Reshaping a minibinder against a VCBS repeat-containing protein

The target was a VCBS repeat-containing protein from Flavobacteriaceae, or possibly one domain of it.

Target sequence: MRKITILILLITTISFAQKKNKNWADDFVVSEKPTIPVEEIKGFLKAGQYIITYEAGDFNGDKLIDAILVVGDLDEVSSYRSDKIKSKRSVIILRRNDSGVLEKTLENEDIVYCYTCNSSQGSPLTSVVFSGNTFAVEHEAGRVNRWTRIITFEYDREKQLWLLLKDASSTYNIMNSKGFTSDVKTQDDFGFIYFENYDAFSEDLTKQTKH

The starting binder was a helical miniprotein of 94 residues: MNWEELLKKLKELYEKKKELLKQLKELEEEKPSDLIEEHIVQLKAQIKEVKALIKRVKKNGNSDDDLFNELKYFYNKQYRKYRRYYYFVEMMTN

Co-folded model of the target and the binder:
């Protein structure tokens, strides 16, 4: 009796699994123009910084337009090329006060991947998505074998604090639908981590929740 | 949005990125820097990716909803990248 072992290749569409993992951002229609002039944002830069991106929204429901800003160093490329320095990038949360003036509320330099961090094709940062009381920092890098990481924060209006909501990672091959992986962590996995205490690159999240 | 509108938006995005590339090259001539050079390299890569998306839409137009949603997702991602580079040019020019 011959046993024939048939390896069945399960063909799964990347779009179905990727749509599920990206559903929080897919319904957002991206504006062709910023809703906040660049001049209003420039004042939050330190010397030697540049604006990587910013997104407008209203996270506290007061109908005043707030912003999520990502900044980096003007020398991040040259310092890496010369000295292999991996300059940090910061997420800055801007709230518009009752007088209509933007104010910096929080900053964290341990969320956004640096230029060339875990990527041979430049910065893995693709976008920031700001919708309702949440924002997400989206990363993707690779050529045929790609990885994604989407880190989502939610605003608690009562406590006036930002909490880590979700950390969603995937890997996939654009030439072969088999080999997709997905790992989605939520508050059930990491508890309550405040934006200002979060380190996306730490292996030990329990230190971040002890406060 | 439908397949025909997605194709139109991709063609528009392609031209917007090409215009932005022209602006970046002019900036590099005035203010050479490794940061501007890297943005030029990356924007050129984005333009090739958008061109490939246009070809995929033309080849597969009117196929199924799952593919359409995948291509719309890639369009949105490419448009967000365009906005980042638009902000960069505007900041570096002013």
């Amino acid at each position: 009796m011959r046993k024939i072992t048939i390896l069945i290749l399960l063909i799964t569409t990347i779009s179905f699994a990727q749509k599920k993992n990206k559903n929080w951002a897919d319904d957002f229609v991206v504006s062709e123009k910023p809703t906040i002039p660049v001049e209003e944002i420039k004042g939050f830069l330190k010397a030697g910084q540049y604006i990587i991106t910013y997104e407008a929204g209203d996270f506290n429901g007061d109908k005043l337009i707030d912003a999520i800003l990502v900044v980096g160093d003007l020398d991040e490329v040259s310092s890496y090329r010369s000295d292999k320095i991996k300059s940090k990038r910061s997420v800055i949360i801007l709230r518009r006060n009752d007088s209509g003036v933007l104010e910096k509320t929080l900053e964290n330099e341990d969320i956004v991947y640096c230029y060339t961090c875990n990527s041979s094709q430049g910065s893995p940062l693709t976008s920031v998505v700001f919708s309702g009381n949440t924002f997400a920092v989206e990363h993707e890098a690779g050529r045929v074998n790609r990885w994604t990481r989407i880190i989502t924060f939610e605003y608690d209006r009562e406590k006036q604090l930002w909490l880590l909501l979700k950390d969603a990672s995937s890997t996939y091959n654009i030439m072969n639908s088999k080999g997709f992986t997905s790992d989605v962590k939520t508050q059930d996995d990491f508890g309550f981590i405040y934006f200002e205490n979060y380190d996306a690159f730490s292996e030990d999240l329990t230190k971040q929740t002890k406060h | 949005m439908n397949w025909e509108e997605l194709l139109k938006k991709l063609k528009e995005l392609y031209e917007k990125k090409k215009e932005l590339l022209k602006q970046l090259k002019e900036l590099e001539e005035e203010k050479p820097s490794d940061l501007i050079e890297e943005h030029i390299v990356q924007l050129k890569a984005q333009i090739k990716e958008v061109k490939a998306l246009i070809k995929r839409v033309k080849k597969n137009g009117n196929s199924d909803d799952d593919l359409f949603n995948e291509l719309k997702y890639f369009y949105n991602k490419q448009y967000r990248k365009y906005r980042r580079y638009y902000y960069f040019v505007e900041m570096m020019t002013n």

The site on the target ran across strands carrying Tyr50 to Glu55, Thr126, Ser127 and Glu140. It also took in a helix bearing Val77 and Arg81, and loops around Glu32, Leu74 and Tyr115. The binder laid its third helix along the strands, while its second met the Arg81 region.

All effects on binding described here were estimated from computed structures, and none was tested experimentally. In each trial, a script made several swaps in the best design so far. Swaps always refer to binder residues.

Trial 1. Between the starting design and the Lys81Gln + Met91Trp variant, the better predicted binder was the starting design, by far. In the third helix, Lys81 had rested on target Thr126, and Met91 on target Tyr50 and Ile51. The variant could not be placed reliably. A rigid indole may have been too bulky at position 91, though the swaps were not tested separately.

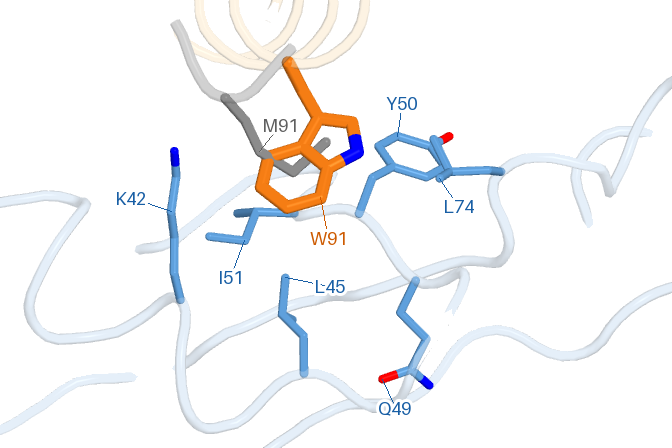
Met91Trp near target Tyr50, Ile51 and Leu74, with the old side chain in gray, the new one in orange and target residues in blue. Each close-up shows one of several predicted models, with close polar atoms joined by dashes; the text follows the consensus of the predictions, so the two can differ.

Trial 2. Predicted affinity for the Asp34Thr + Glu70His variant fell sharply. Asp34, in the second helix, had sat against target Val77 and Ser78 and formed a salt bridge with Arg81, while Glu70, in the third, had touched target Ser15. No dependable binding mode emerged. Neutral threonine cannot keep a salt bridge, which plausibly contributed.

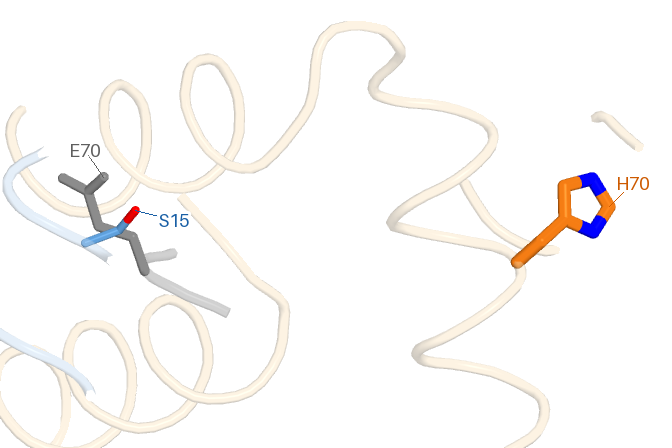
Glu70His beside target Ser15, overlaid on the earlier pose.

Trial 3. With Leu35Val + Phe88Ile + Glu90Asp, the modeled complex seemed far more loosely bound. Leu35 and Phe88 had both leaned on target Tyr50, with Leu35 also reaching target Leu74, and Glu90 had met target Val38. Every replacement was smaller and may have left nonpolar surface uncovered, but the new geometry was too uncertain to confirm this.

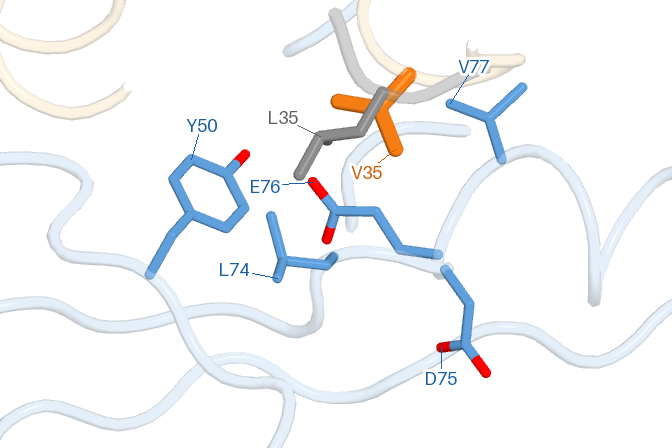
Leu35Val among target Tyr50, Leu74 and Val77.

Trial 4. Glu37Tyr + Glu70Asp + Arg84Val seemed to hurt predicted binding badly. Glu37 had paired with target Arg81, and Glu70 had touched target Ser15. Arg84 had lain over target Thr53 and hydrogen-bonded to the backbone of Leu125. The variant found no convincing fit, perhaps because tyrosine lacks the negative charge and valine's side chain cannot donate a hydrogen bond.

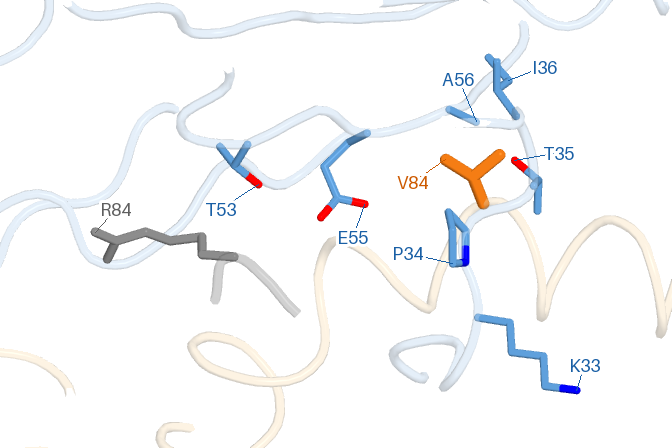
Arg84Val near target Thr53 and Glu55, overlaid on the earlier pose.

Trial 5. Glu70Gly + Arg80Lys + Glu90Phe, placed in the starting design, shifted computed binding very unfavorably. Glu70 had contacted target Ser15, Arg80 target Ser127 and Val129, and Glu90 target Val38. No trustworthy contacts were available to explain the loss, although glycine tends to destabilize helices and may have loosened the third.

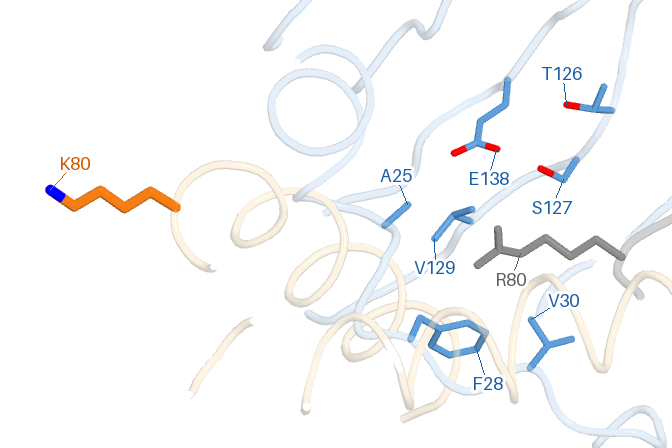
Arg80Lys near target Ser127, Val129 and Glu138, overlaid on the earlier pose.

Trial 6. Of the starting design and the Lys16Met + Glu38Gln + Gln42Ala variant, the former was expected to bind far better. Lys16, in the first helix, had formed a salt bridge with target Glu32. Glu38 had paired with target Arg81 and hydrogen-bonded to Tyr115, and Gln42 had bonded to the backbone of target Gln121. Removing those charges and the amide together probably explained why the variant had no clear placement.

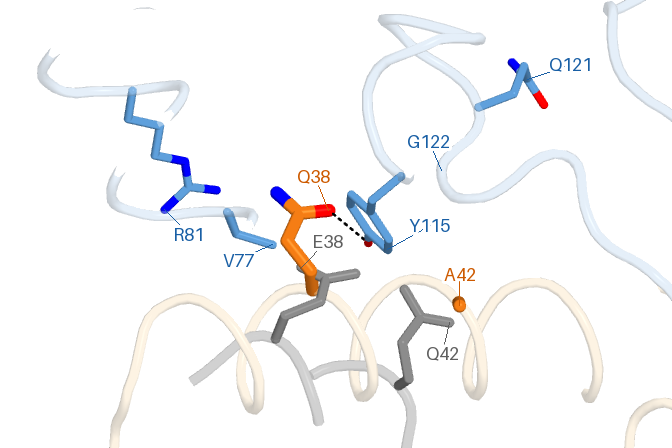
Glu38Gln + Gln42Ala with target Arg81, Tyr115 and Gln121.

Trial 7. For Gln42Arg + Leu67Glu + Tyr79Pro, predicted affinity dropped steeply. Gln42 had hydrogen-bonded to the target backbone at Gln121, and Tyr79 had done so at Ser31 and Glu32; binder Leu67 had no lasting partner. The new arrangement was uncertain. Proline was a natural suspect, since it lacks the backbone NH that a helix needs in its middle.

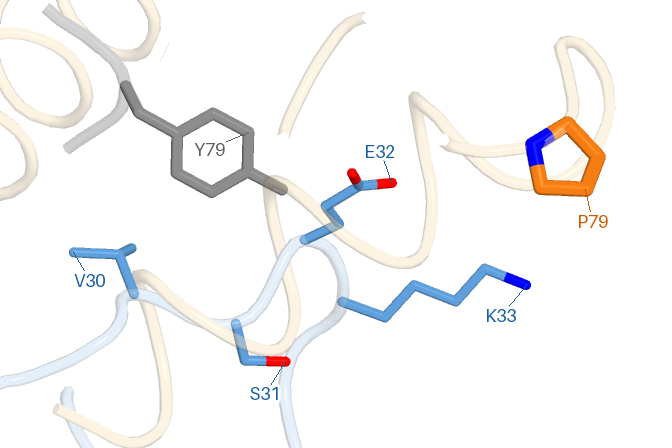
Tyr79Pro beside target Ser31 and Glu32, overlaid on the earlier pose.

Trial 8. With Asp66Tyr + Asn69Tyr, the computed complex seemed much more loosely bound. Neither original residue, early in the third helix, had touched the target consistently, and the variant had no reliable orientation. The contacts did not explain this result.

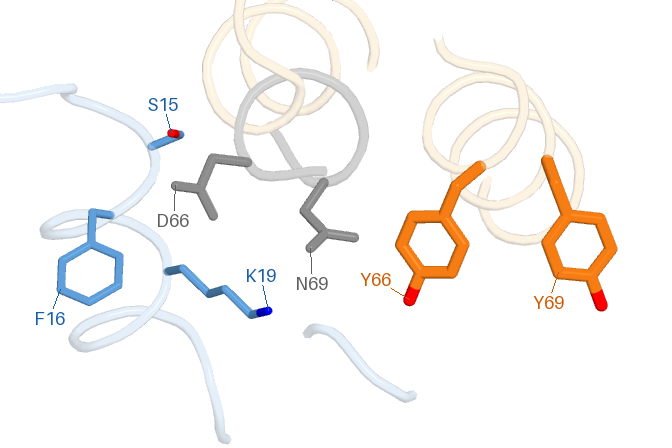
Asp66Tyr + Asn69Tyr near target Ser15, Phe16 and Lys19, overlaid on the earlier pose.

Trial 9. Arg80His + Tyr87Leu seemed to matter little for predicted binding. His80 kept target Ser127 but lost Val129, and Leu87 kept target Thr53 and Tyr54 but lost Pro34. The binder shifted, separating its His39, Gln42 and Lys81 from target Tyr50, Gln121 and Thr126, respectively. Leucine apparently covered enough of the strand without an aromatic ring. The starting design remained the best design so far.

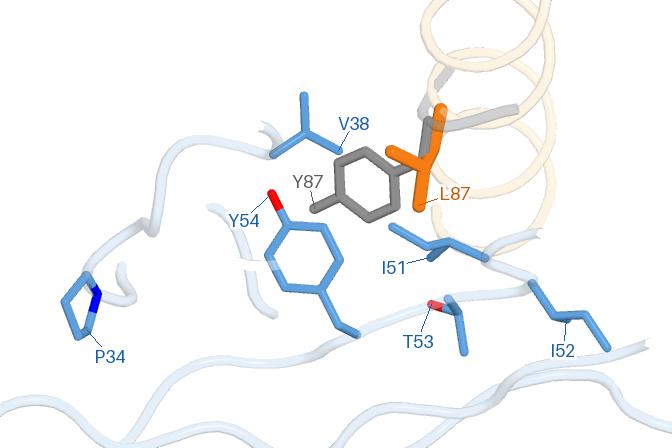
Tyr87Leu with target Pro34, Thr53 and Tyr54.

Trial 10. Putting Glu38Asn + Glu90Asp into the starting design moved modeled binding strongly for the worse. Glu38 had engaged target Val77, Arg81 and Tyr115, and Glu90 had rested on target Val38. No credible complex resulted. Lost charge at position 38 echoed trial 6, and shorter reach at position 90 echoed trial 3, so either could have been responsible.

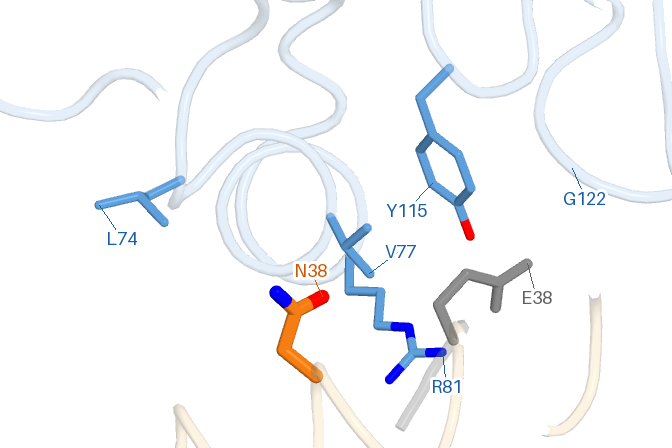
Glu38Asn near target Val77, Arg81 and Tyr115, overlaid on the earlier pose.

Trial 11. Between the starting design and Asp34Asn + Tyr86Gly + Phe88Tyr, the prediction heavily favored the starting design. Asp34 had paired with target Arg81, Tyr86 had grazed target Pro34, and Phe88 had lain against target Tyr50. The variant's position was poorly defined. Neutralizing Asp34 and putting flexible glycine in a helix were both plausible costs.

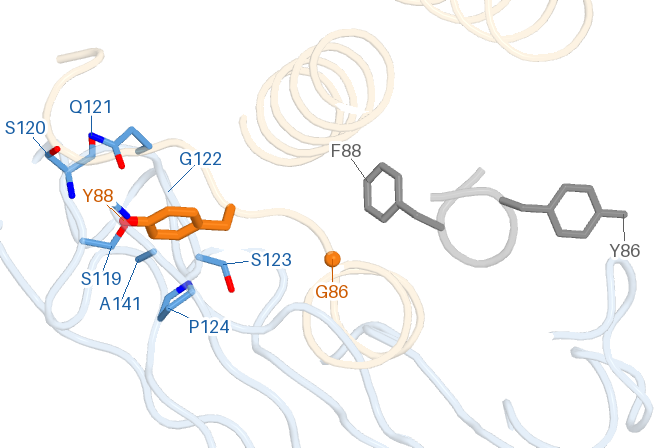
Tyr86Gly + Phe88Tyr with target Ser119 to Pro124, overlaid on the earlier pose.

Trial 12. Predicted affinity for Glu70Lys + Tyr73Trp + Tyr87His went far down. Glu70 had met target Ser15, Tyr73 target Lys22, and Tyr87 target Pro34, Thr53 and Tyr54. The new contacts could not be trusted. Histidine may have been too polar for that last patch, though the charge reversal or the larger ring at position 73 could also have mattered.

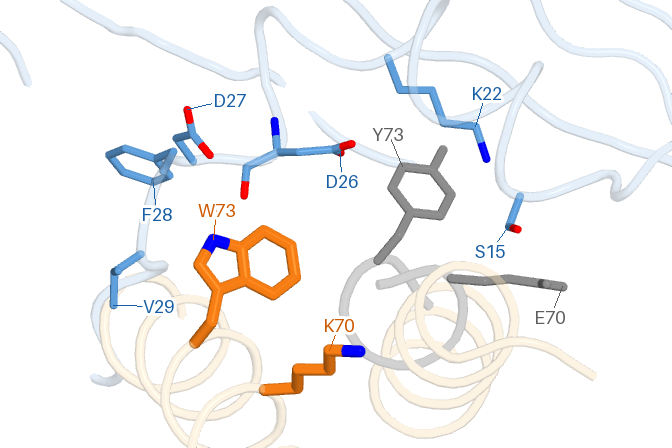
Glu70Lys + Tyr73Trp near target Ser15, Lys22 and Asp26, overlaid on the earlier pose.

Trial 13. With Tyr87Leu + Met91Gln, the modeled complex seemed more tightly bound. Leu87 traded target Pro34 for Ile51 while keeping Thr53 and Tyr54. Gln91 gave up target Tyr50 but stayed against Ile51 and hydrogen-bonded to its backbone. As the binder shifted, Arg80 gained a salt bridge with target Glu138 and Met92 reached target Tyr50, while binder His39 and Lys81 lost their packing. Since Tyr87Leu had brought no gain alongside Arg80His, the new backbone bond was an attractive explanation, though it was never isolated. Both swaps were carried forward.

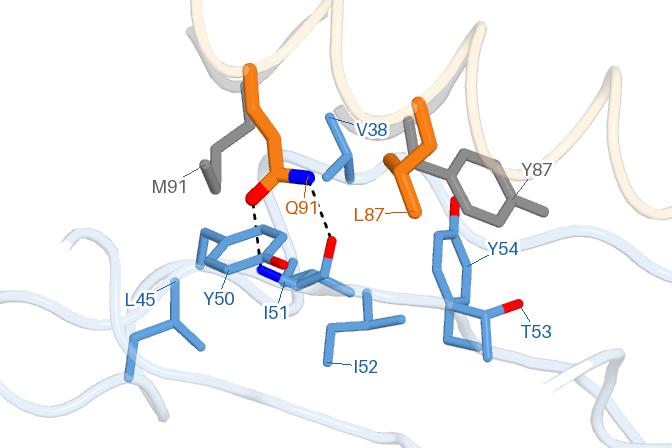
Tyr87Leu + Met91Gln with target Tyr50, Ile51, Thr53 and Tyr54.

Trial 14. Glu70Tyr + Leu87Trp + Met92Leu seemed to harm predicted binding severely. Glu70 had only brushed target Ile4, whereas Leu87 had nestled against target Ile51, Thr53 and Tyr54, and Met92 against target Tyr50 and Leu74. The variant had no dependable fit. Tryptophan may have overfilled a space that accepted leucine or tyrosine, or branched leucine may have fitted less well than flexible methionine.

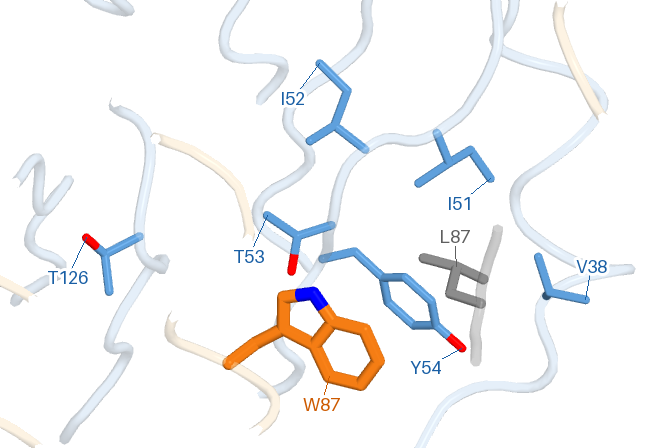
Leu87Trp near target Ile51, Thr53 and Tyr54, overlaid on the earlier pose.

Trial 15. Asn76Arg + Arg80His, placed in the best design so far, shifted computed binding far downward. Asn76 had rested on target Phe28, and Arg80 had touched target Ser127 and paired with Glu138. The variant could not be positioned with confidence. His80 had been tolerated in trial 9, when there was no such salt bridge to lose, so its cost may have depended on context.

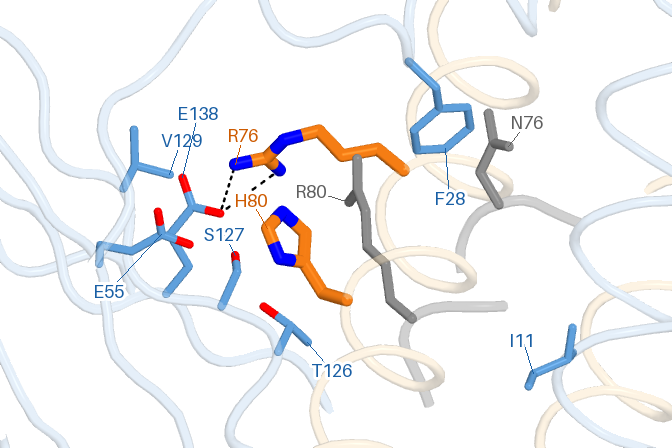
Asn76Arg + Arg80His with target Phe28, Ser127 and Glu138.

Trial 16. Of the best design so far and the Asp66Glu + Arg84Gln + Phe88Tyr variant, the better predicted binder was the variant. Gln84 left target Thr53 but kept the hydrogen bonds to the backbone of Leu125 and Thr126, suggesting that these mattered more than arginine's charge. Tyr88 stayed on target Tyr50, and the previously unengaged Glu66 grazed target Lys19. The binder moved, bringing Leu35 onto target Tyr115, Lys77 against target Glu140, and Tyr73 into a hydrogen bond with that glutamate. Glu38 lost its bond to target Tyr115, and Met92 left target Tyr50. No single swap could be credited, and all were carried forward.

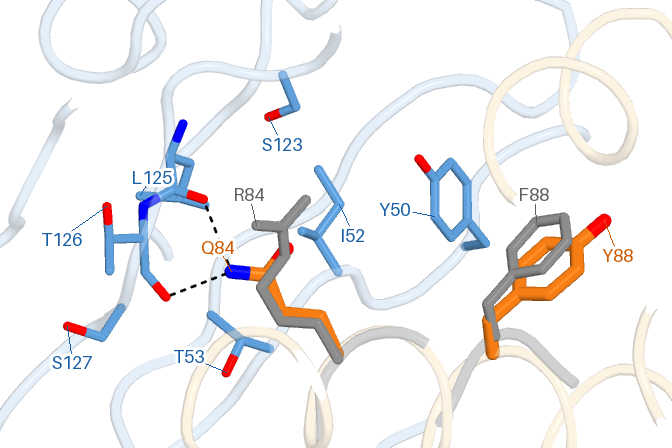
Arg84Gln + Phe88Tyr with target Tyr50, Thr53, Leu125 and Thr126.

Trial 17. Predicted affinity for Ala52Asp + Glu70Asp stayed about the same. Position 52, in the second helix, had no steady partner before or after, and position 70 exchanged a faint touch on target Ser15 for one on Ser177. A shift brought Tyr73 onto target Asp26 and let binder Arg80 and Arg83 bond to the target backbone at Ala25 and Glu32, without evident benefit. The swaps were not kept.

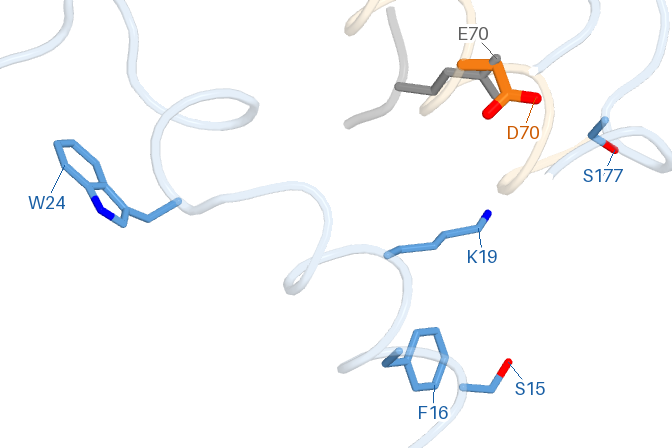
Glu70Asp near target Ser15, Lys19 and Ser177.

Trial 18. With Glu70Asp + Tyr75Phe + Asn76Arg, the modeled complex seemed about as tightly bound. The original residues had made only glancing contacts. Asp70 now had no steady partner, Phe75 lay on target Phe28, and Arg76 met target Trp24 and Phe28 and paired with Glu138. The contacts did not explain the lack of gain, but they showed that Arg76 could be accommodated. These swaps were also dropped.

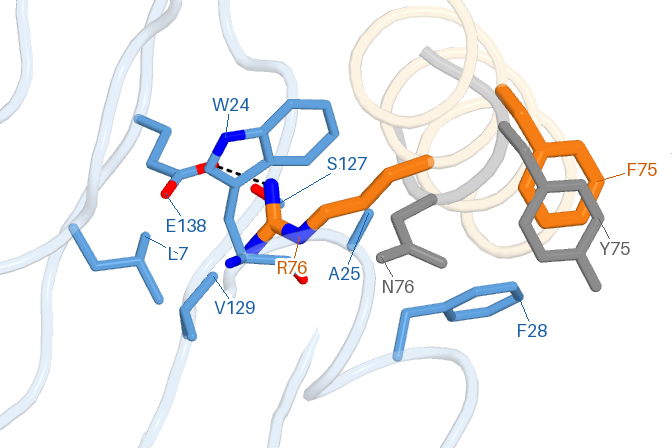
Tyr75Phe + Asn76Arg with target Trp24, Phe28 and Glu138.

The best design overall came from trial 16 and carried Asp66Glu + Arg84Gln + Tyr87Leu + Phe88Tyr + Met91Gln. It was predicted to bind far better than the start, with a confidently modeled interface.

Final sequence: MNWEELLKKLKELYEKKKELLKQLKELEEEKPSDLIEEHIVQLKAQIKEVKALIKRVKKNGNSDDELFNELKYFYNKQYRKYRQYYLYVEQMTN

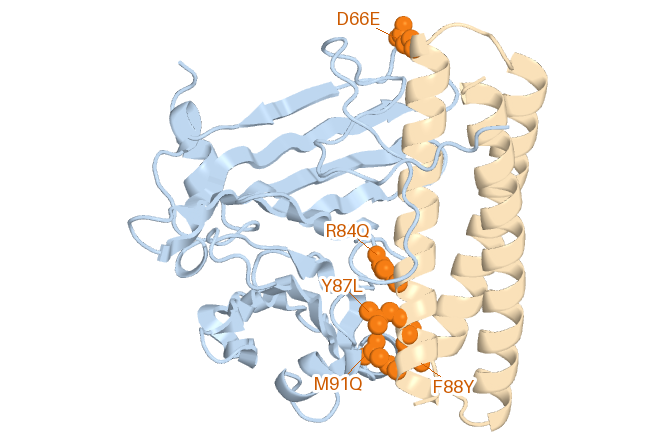
The whole final complex, with the target in pale blue, the binder in pale orange and side chains that differ from the start as orange spheres.

Along the target's strands, the predictions favored a helix mixing nonpolar packing with hydrogen bonds to the backbone. That meant glutamine at binder positions 84 and 91, facing target Leu125, Thr126 and Ile51; leucine at 87, against target Val38, Ile51, Thr53 and Tyr54; and an aromatic ring at 88, on target Tyr50. Around target Arg81, they favored acidic side chains at binder positions 34, 37 and 38, with Leu35 covering the nonpolar patch nearby. Binder Lys16, Glu49, Lys77 and Arg83 added salt bridges to target Glu32, Arg146, Glu140 and Glu55, respectively.

The predictions disfavored variants that neutralized the acidic cluster, shortened position 35 or 90, removed hydrogen bonding at 84, put tryptophan at 87 or 91, or introduced glycine or proline into the third helix. Because every trial combined swaps, each of these preferences remained an inference.